# Substitutions in a minibinder against a YbaB/EbfC family protein

The starting design was a 69-residue minibinder of two helices joined by a loop. It was modelled against a largely helical surface of its target, a YbaB/EbfC family nucleoid-associated protein from Dactylosporangium.

Target sequence: MDPDRIVEDALRQMRAVEDFQRRSAAMVGRGEALGGLVTAEARGDGGLSAITIDPRAMRSSSQEIGEATLAAARAAIEDLQQQTMAAMQEVVGGEVMDALTGKADPTKLMAEAEQKFRMSADDALAEIDKLRRQGGF

Starting binder sequence: MSEEQIKLFVELAFALASLEQLHNLLQEIKARPGEIDLEVAEREVERLKRMFRESLERAKRAYEELQAQ

Predicted structure:
Amino acid sequence: MDPDRIVEDALRQMRAVEDFQRRSAAMVGRGEALGGLVTAEARGDGGLSAITIDPRAMRSSSQEIGEATLAAARAAIEDLQQQTMAAMQEVVGGEVMDALTGKADPTKLMAEAEQKFRMSADDALAEIDKLRRQGGF
Amino acid sequence: MSEEQIKLFVELAFALASLEQLHNLLQEIKARPGEIDLEVAEREVERLKRMFRESLERAKRAYEELQAQ
Repeated sequence: MDPDRIVEDALRQMRAVEDFQRRSAAMVGRGEALGGLVTAEARGDGGLSAITIDPRAMRSSSQEIGEATLAAARAAIEDLQQQTMAAMQEVVGGEVMDALTGKADPTKLMAEAEQKFRMSADDALAEIDKLRRQGGF
Repeated sequence: MSEEQIKLFVELAFALASLEQLHNLLQEIKARPGEIDLEVAEREVERLKRMFRESLERAKRAYEELQAQ
């Protein structure tokens, strides 16, 4: 048994999750409308962070500018969500992705993980005890 | 995604990683019993139990906060 490999695997996973959290907070989603004259930015560490309206957009009605701003904002949020999802997929396994995308219930996932862990830990400790008895008490 | 959503799924990933490591350890104990330092293996099981419990508790709290919103 190589306990250093088990520790290294755990540290690698923790670093990948920490890297994801850092990348997620720095992500920026971008959206455009009205031919690029209205743009929006959404940040992972905050909501909408910028709305930019080119002066040429002022030829449009106030209603058109309002509709374009909403469209740009929605696109920015969708872009941010797509970036976050892609980064998450690199870090988490398929079971977690299924819960994140609504294909699975996270409470069921937690309960199943807890049951599996308890069973495997009990099995491991029982096997260790068995080997101790075989090897001389 | 909200901060609580990210935390929920990140902590679930940590918990499942701990489970995978425990499965690997169990398989090594069964496959190579003569090569196993039993005291080290037992300490590793107890360490994985703590890691799993802490990650799962954090995931549960993040989920409860999402439900309260």

The binder's first helix ran along the target's N-terminal region, from Gln21 back to Met1, and its early turns also met a hydrophobic target patch around Met88, Val96 and Leu100. Both binder helices lay against the target stretch from Pro106 to Arg132, where binder Glu42 and Lys60 formed salt bridges with target Arg132 and Glu114, respectively.

All structures and outcomes were computed, with a prediction rather than an assay deciding each comparison. Each candidate was made from, and compared with, the best design up to that point, called the parent sequence.

1. The first candidate combined Leu25 to Val in the first helix with Val45 to Ile in the second. Leu25 had touched target Ile6, and Val45 target Leu125. On this prediction, the pair made binding no different, and the parent sequence was kept. Val25 had no consistent partner, Ile45 reached target Ala124 as well as Leu125, and binder Leu48 left target Phe117. These changes may have been minor or may have offset each other.

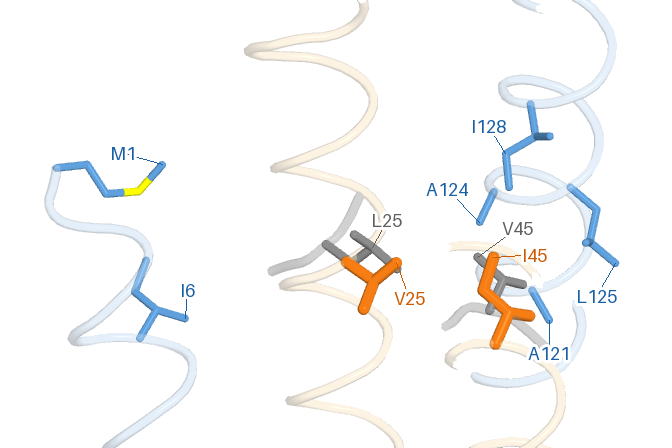
Leu25 to Val and Val45 to Ile near target Ile6, Ala124 and Leu125, with old side chains in gray, new ones in orange and target residues in blue. The close-ups each come from a single predicted structure, whose polar contacts are dashed; the description keeps to bonds found in a majority of the models.

2. Leu22 to Ala was paired with Met51 to Ala. Leu22, in the first helix, had rested against target Phe117, Ser120 and Ala121, while Met51, in the second, had no regular target partner. The candidate produced predicted binding equivalent to that of the parent sequence and was not retained. Ala22 kept only Phe117, but binder Leu38 gained target Phe137 and binder Val45 gained target Ala121, which may have compensated.

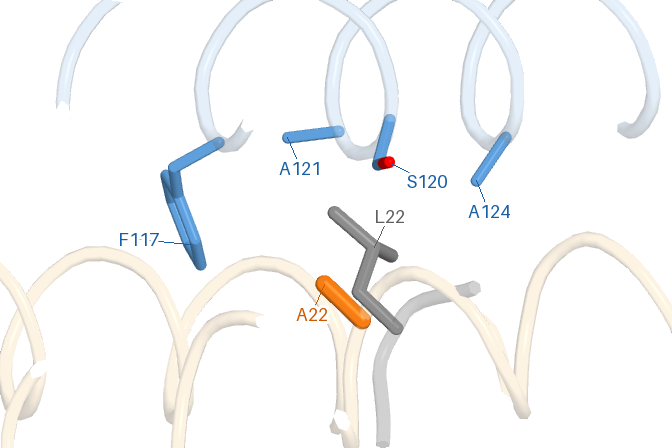
Leu22 to Ala beside target Phe117, Ser120 and Ala121.

3. Leu22 to Met altered the same side chain, facing target Phe117, Ser120 and Ala121. Against the parent sequence, computed binding was equivalent, so leucine stayed. Methionine reached all three target residues, suggesting that a flexible nonpolar side chain of similar size could fill the same space.

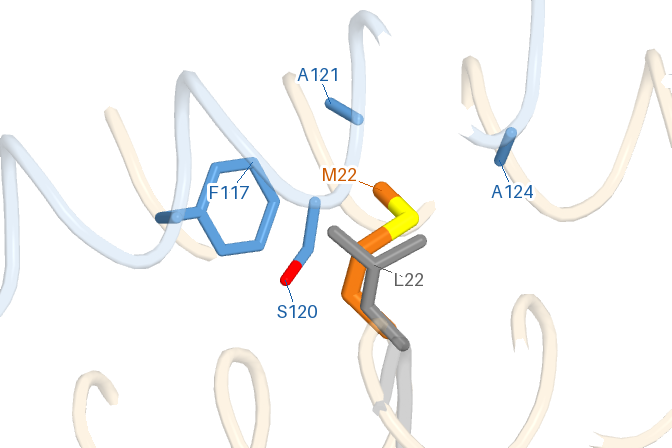
Leu22 to Met beside target Phe117, Ser120 and Ala121.

4. Asp37 to Phe was combined with Phe52 to Arg. Asp37 lay in the loop without a lasting target contact, and Phe52, in the second helix, lay against target Ala113, Glu114 and Phe117. The variant showed far poorer predicted binding and was dropped. The binder could not be placed reliably, so no new contacts could be assigned. A charge in a largely nonpolar site was a plausible cause, although the loop substitution could also have contributed.

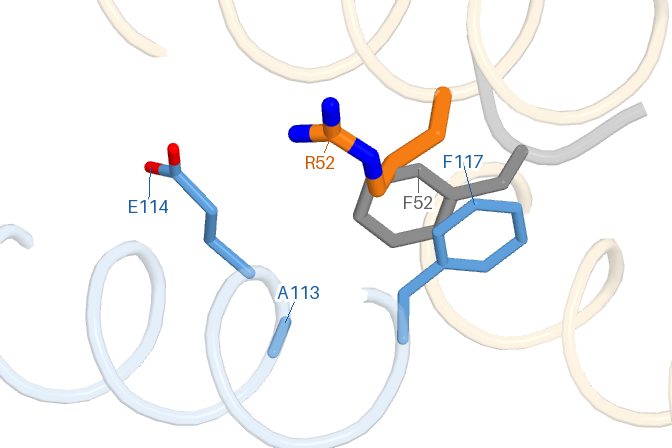
Phe52 to Arg with target Ala113, Glu114 and Phe117.

5. Ile29 to Val and Lys30 to Ile changed the end of the first helix. Both original residues had touched target Glu127, and Ile29 also met target Ile128. As modelled, the substitutions made no difference to binding and were not carried forward. Both new residues still touched Glu127, but Val29 fell short of Ile128. Neither that contact nor the lysine's charge appeared essential.

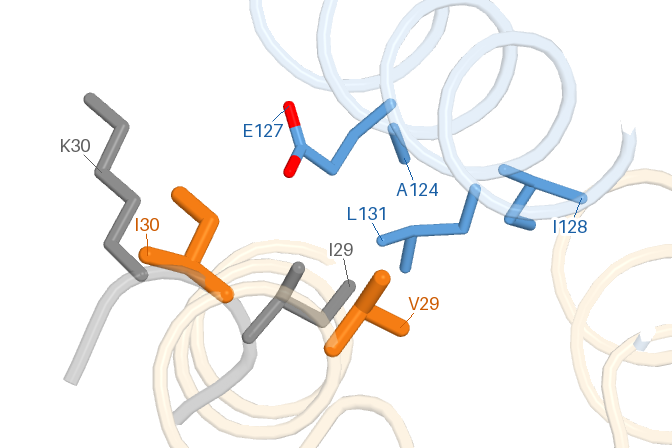
Ile29 to Val and Lys30 to Ile near target Glu127, Ile128 and Leu131.

6. Ala17 to Ile enlarged a first-helix residue that had only grazed target Gln13. Compared with the parent sequence, it produced equivalent predicted binding and was set aside. Ile17 settled against target Gln13 and Met14, but the added packing was apparently too little to matter alone.

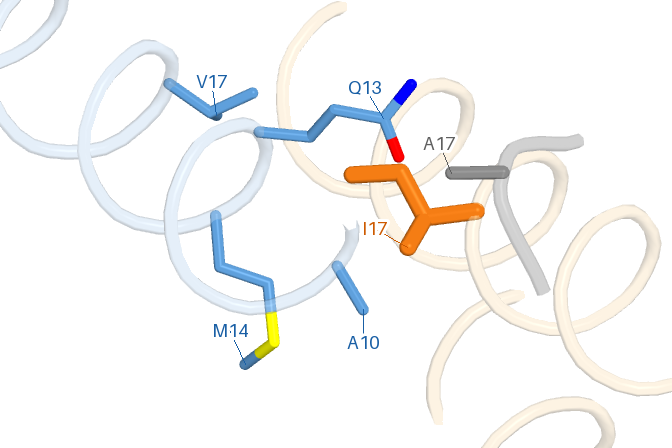
Ala17 to Ile among target Ala10, Gln13, Met14 and Val17.

7. Glu44 to Gln removed a charge from the second helix, at a position that had lightly brushed target Ile6 and Val7. Relative to the parent sequence, expected binding was equivalent, and glutamate stayed. Gln44 lay against target Pro3 and Val7. Binder Leu16 gained target Leu109, while binder Leu48 lost target Phe117. A neutral but still polar side chain probably gained little from this nonpolar patch.

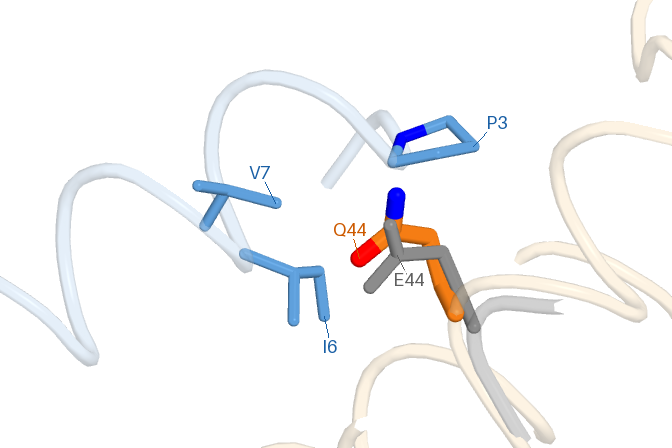
Glu44 to Gln facing target Pro3, Ile6 and Val7.

8. Ala17 to Ile was combined with Glu44 to Ile. The old residues had made only glancing contact, Ala17 with target Gln13 and Glu44 with target Ile6 and Val7. The variant showed better predicted binding and became the parent sequence. Ile17 met target Ala10, Gln13 and Met14, Ile44 covered target Pro3 and Val7, and binder Gln21 gained target Ile6. Hydrophobic coverage of the target's N-terminal helix was the likely benefit. Since Ile17 alone had changed little, the gain appeared to require Ile44, acting either independently or with Ile17.

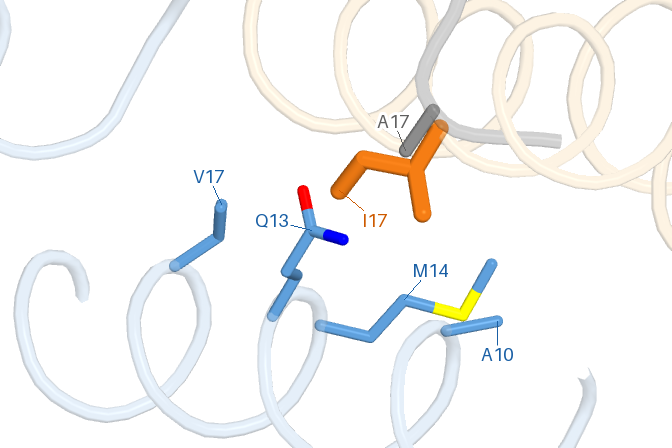
Ala17 to Ile with target Ala10, Gln13, Met14 and Val17.

9. Leu22 to Gln was paired with Leu56 to Ile. Leu22 had contacted target Phe117, Ser120 and Ala121, and Leu56, in the second helix, target Met110 and Glu114. On this prediction, the pair made binding much weaker, and it was rejected. Gln22 only skimmed target Met14 and Phe117, and Ile56 kept Met110 alone. The binder shifted, its Met1 leaving target Thr84, Met88 and Leu100 for Gln81. A polar amide in a nonpolar site may have disturbed the fit, as may the β-branched isoleucine within a helix.

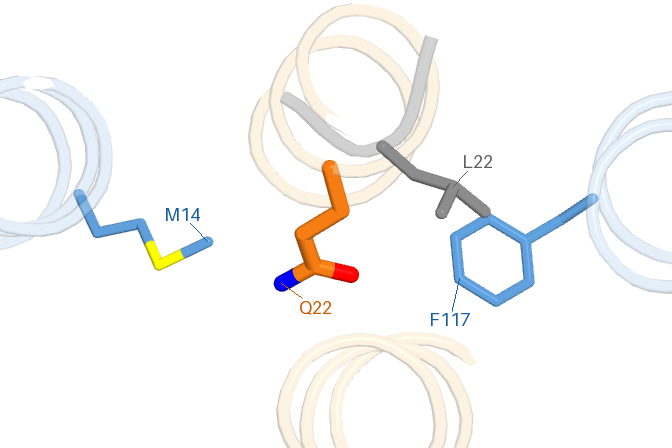
Leu22 to Gln near target Met14 and Phe117, with the old binder laid onto the new pose.

10. Gln21 to Glu added a charge to the first helix where it met target Ile6 and Ala10. This produced computed binding equivalent to that of the parent sequence, which was kept. Glu21 held both contacts and formed a hydrogen bond to target Gln13, but sat near the negative charge of target Asp9. Binder Leu16 also gained target Leu109. The repulsion may have cancelled the gains.

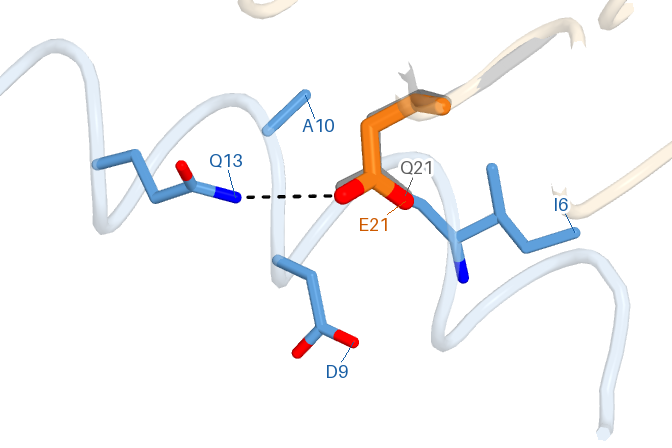
Gln21 to Glu among target Ile6, Asp9, Ala10 and Gln13.

11. Phe52 to Met replaced the ring lying against target Ala113, Glu114 and Phe117. Against the parent sequence, predicted binding was about the same, and phenylalanine stayed. Met52 touched only Phe117, while binder Leu16 picked up target Leu109. An aromatic ring therefore seemed dispensable here.

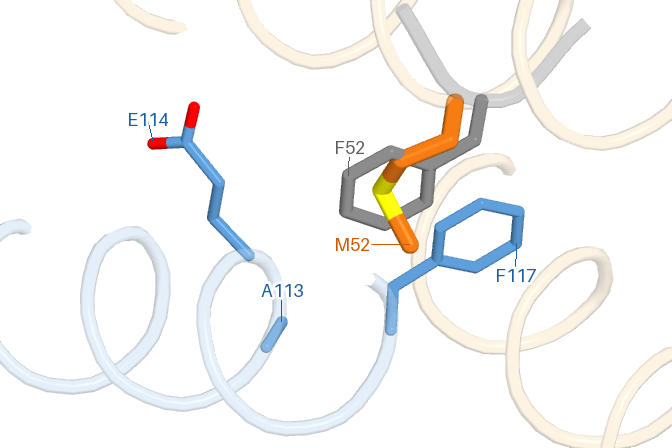
Phe52 to Met beside target Ala113, Glu114 and Phe117.

12. Ala41 to Gln and Phe52 to Leu both fell in the second helix. Ala41 had touched target Ile128, and Phe52 target Ala113, Glu114 and Phe117. The variant showed poorer modelled binding and was discarded. Gln41 still met Ile128, and Leu52 kept only Phe117. Methionine had lost the same contacts without penalty, so contacts alone did not explain the result. Leucine's branched shape or the larger, polar Gln41 may have been responsible.

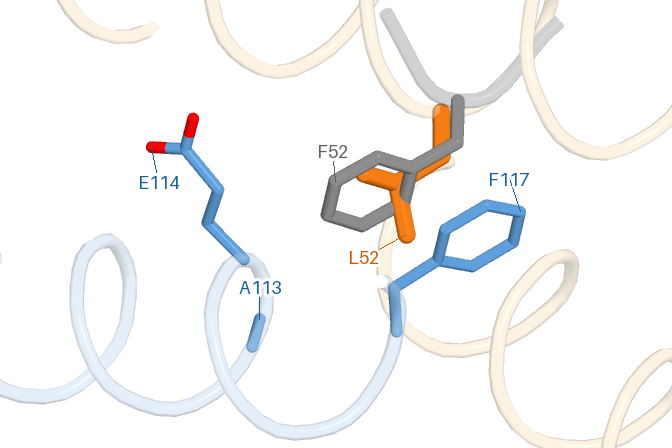
Phe52 to Leu beside target Ala113, Glu114 and Phe117.

13. Leu22 to Lys and Leu26 to Val changed successive turns of the first helix. Leu22 had met target Phe117, Ser120 and Ala121, and Leu26 target Asp123 and Ala124. The pair was predicted to make binding much weaker and was not kept. Lys22 retained those neighbours and hydrogen-bonded to the backbone of Phe117, while Val26 touched only Ala124. Burying a charge may have cost more than that bond returned, although the effect of the shorter Val26 could not be separated.

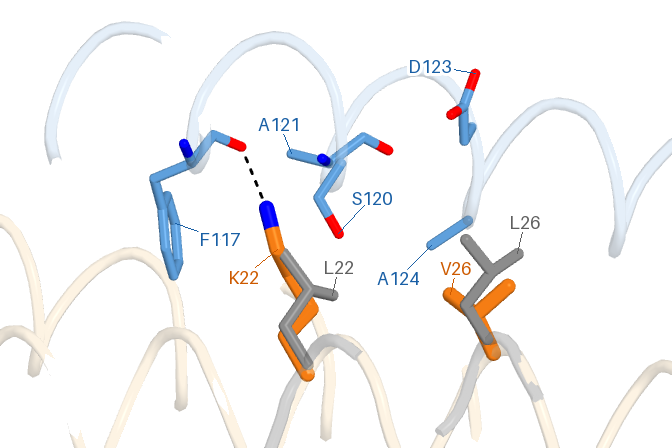
Leu22 to Lys and Leu26 to Val along target Phe117, Ser120, Ala121, Asp123 and Ala124.

14. Val45 to Met lengthened the side chain resting on target Leu125. Compared with the parent sequence, it produced equivalent predicted binding, and valine stayed. Met45 still met only Leu125. Binder Glu42 gained target Ile128, and binder Lys49 lost target Ala121. The extra length seemed to rearrange local packing without improving it.

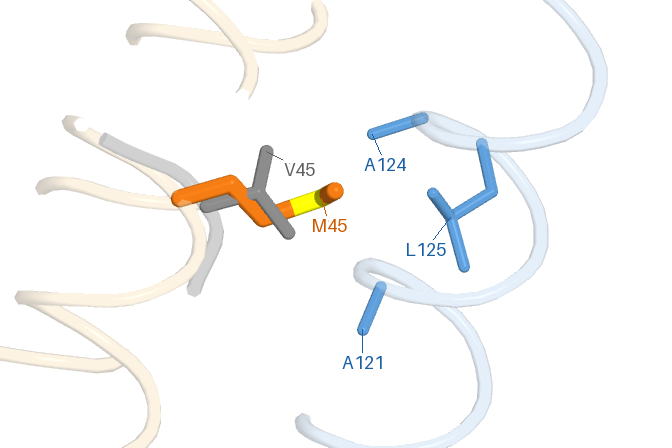
Val45 to Met near target Ala121, Ala124 and Leu125.

15. Arg47 to Gln neutralized a second-helix residue that leaned on target Val7. Relative to the parent sequence, computed binding was equivalent, and the substitution was not adopted. Gln47 kept the contact, which probably depended on the side chain's carbon atoms more than its charge.

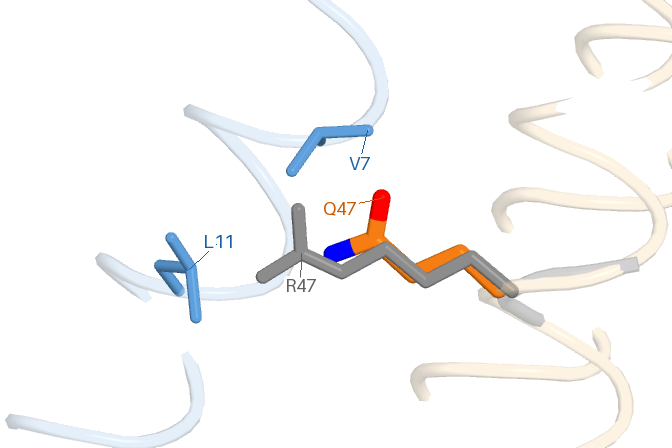
Arg47 to Gln near target Val7 and Leu11.

16. Phe14 to Lys placed a positive charge in the binder's first helix, where the ring had touched target Met14, Val17 and Glu18. The variant showed better predicted binding and became the parent sequence. Lys14 gave up Val17 but stayed against Met14 and Glu18, forming a salt bridge with the latter. Lysine probably suited this mixed surface because its carbon chain could lie along the methionine while its amino group paired with the glutamate.

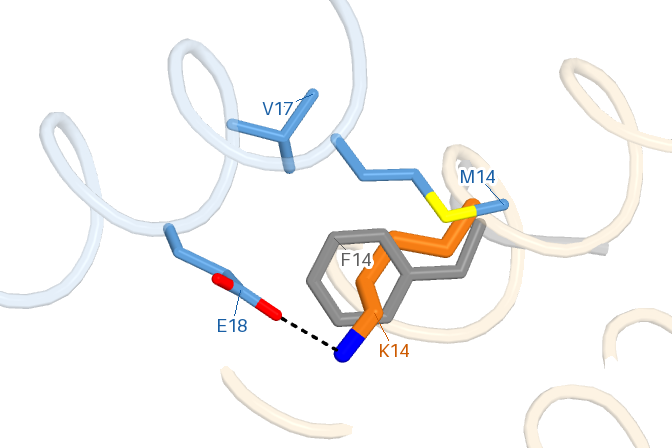
Phe14 to Lys facing target Met14, Val17 and Glu18.

17. Arg47 to Lys exchanged one positive residue for another beside target Val7. On this prediction, it made binding no different, and arginine stayed. Lys47 also touched Val7, consistent with a contact that several long side chains could supply.

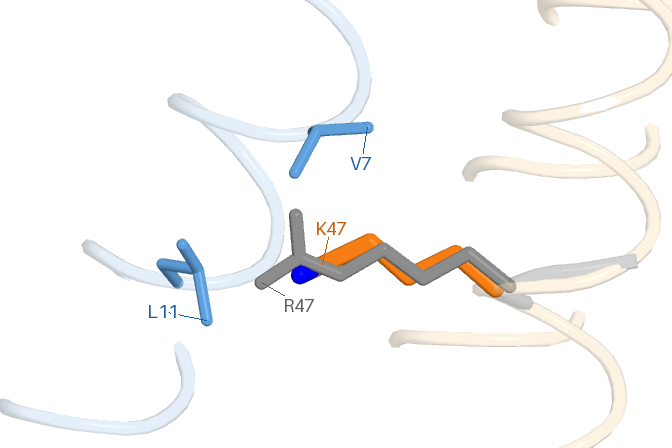
Arg47 to Lys near target Val7 and Leu11.

18. Glu20 to Gln was combined with Tyr63 to Met. Glu20, in the first helix, had marginal contact with target Gln13, and Tyr63, late in the second, covered target Pro106, Thr107 and Met110. The pair produced modelled binding equivalent to that of the parent sequence and was not retained. Gln20 had no persistent partner, Met63 kept Pro106 and Met110, and binder Leu19 gained target Ala113. Methionine apparently preserved the useful nonpolar packing.

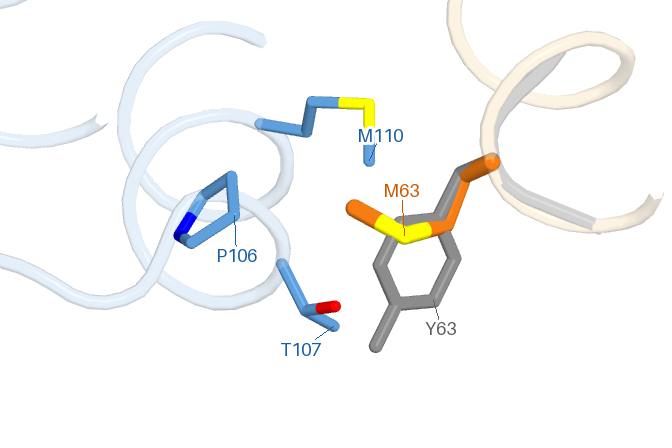
Tyr63 to Met against target Pro106, Thr107 and Met110.

19. Lys14 to Leu replaced the binder residue that lay on target Met14 and paired with target Glu18. Against the parent sequence, predicted binding was weaker, so lysine stayed. Leu14 touched target Met14 and Val17, but the salt bridge was gone, and binder Arg47 lost target Val7. Two hydrophobic residues had now fared worse than lysine here, supporting the inference that the charge pair mattered.

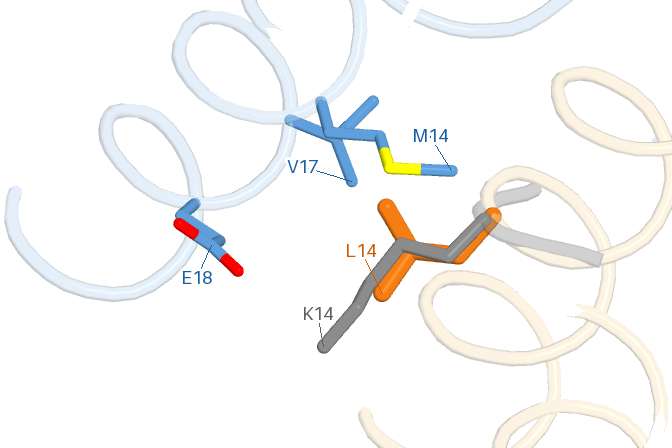
Lys14 to Leu facing target Met14, Val17 and Glu18.

The best design overall was candidate 16, which carried Phe14 to Lys, Ala17 to Ile and Glu44 to Ile. Its predicted binding was far better than that of the starting design, and its interface was modelled with confidence.

Final binder sequence: MSEEQIKLFVELAKALISLEQLHNLLQEIKARPGEIDLEVAERIVERLKRMFRESLERAKRAYEELQAQ

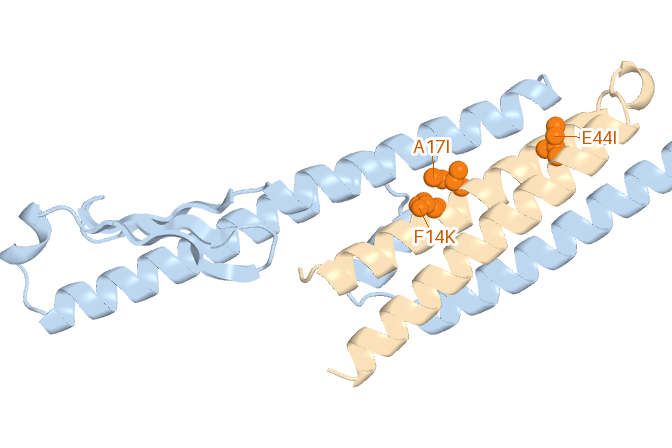
The final complex, with the target in pale blue, the binder in pale orange and side chains that differ from the start as orange spheres.

Along the target's N-terminal helix, the predictions favored a positive side chain at binder position 14, paired with target Glu18, over phenylalanine or leucine. They also favored hydrophobic isoleucines at positions 17 and 44 together, the first against target Ala10, Gln13 and Met14 and the second against target Pro3, Ile6 and Val7. Binder positions 21, 25, 29, 30, 45, 47 and 63 tolerated the substitutions tried, without gain. The contacts of binder Met1, Phe9 and Val10 and the salt bridges of binder Glu42 and Lys60 persisted, but were never tested directly.

Around target Phe117, the predictions favored keeping nonpolar side chains: leucine, methionine or even alanine at binder position 22, and phenylalanine or methionine at 52. They argued for avoiding glutamine or lysine at 22 and arginine or leucine at 52, although each was tried only alongside a second substitution that may have contributed to the loss or caused it.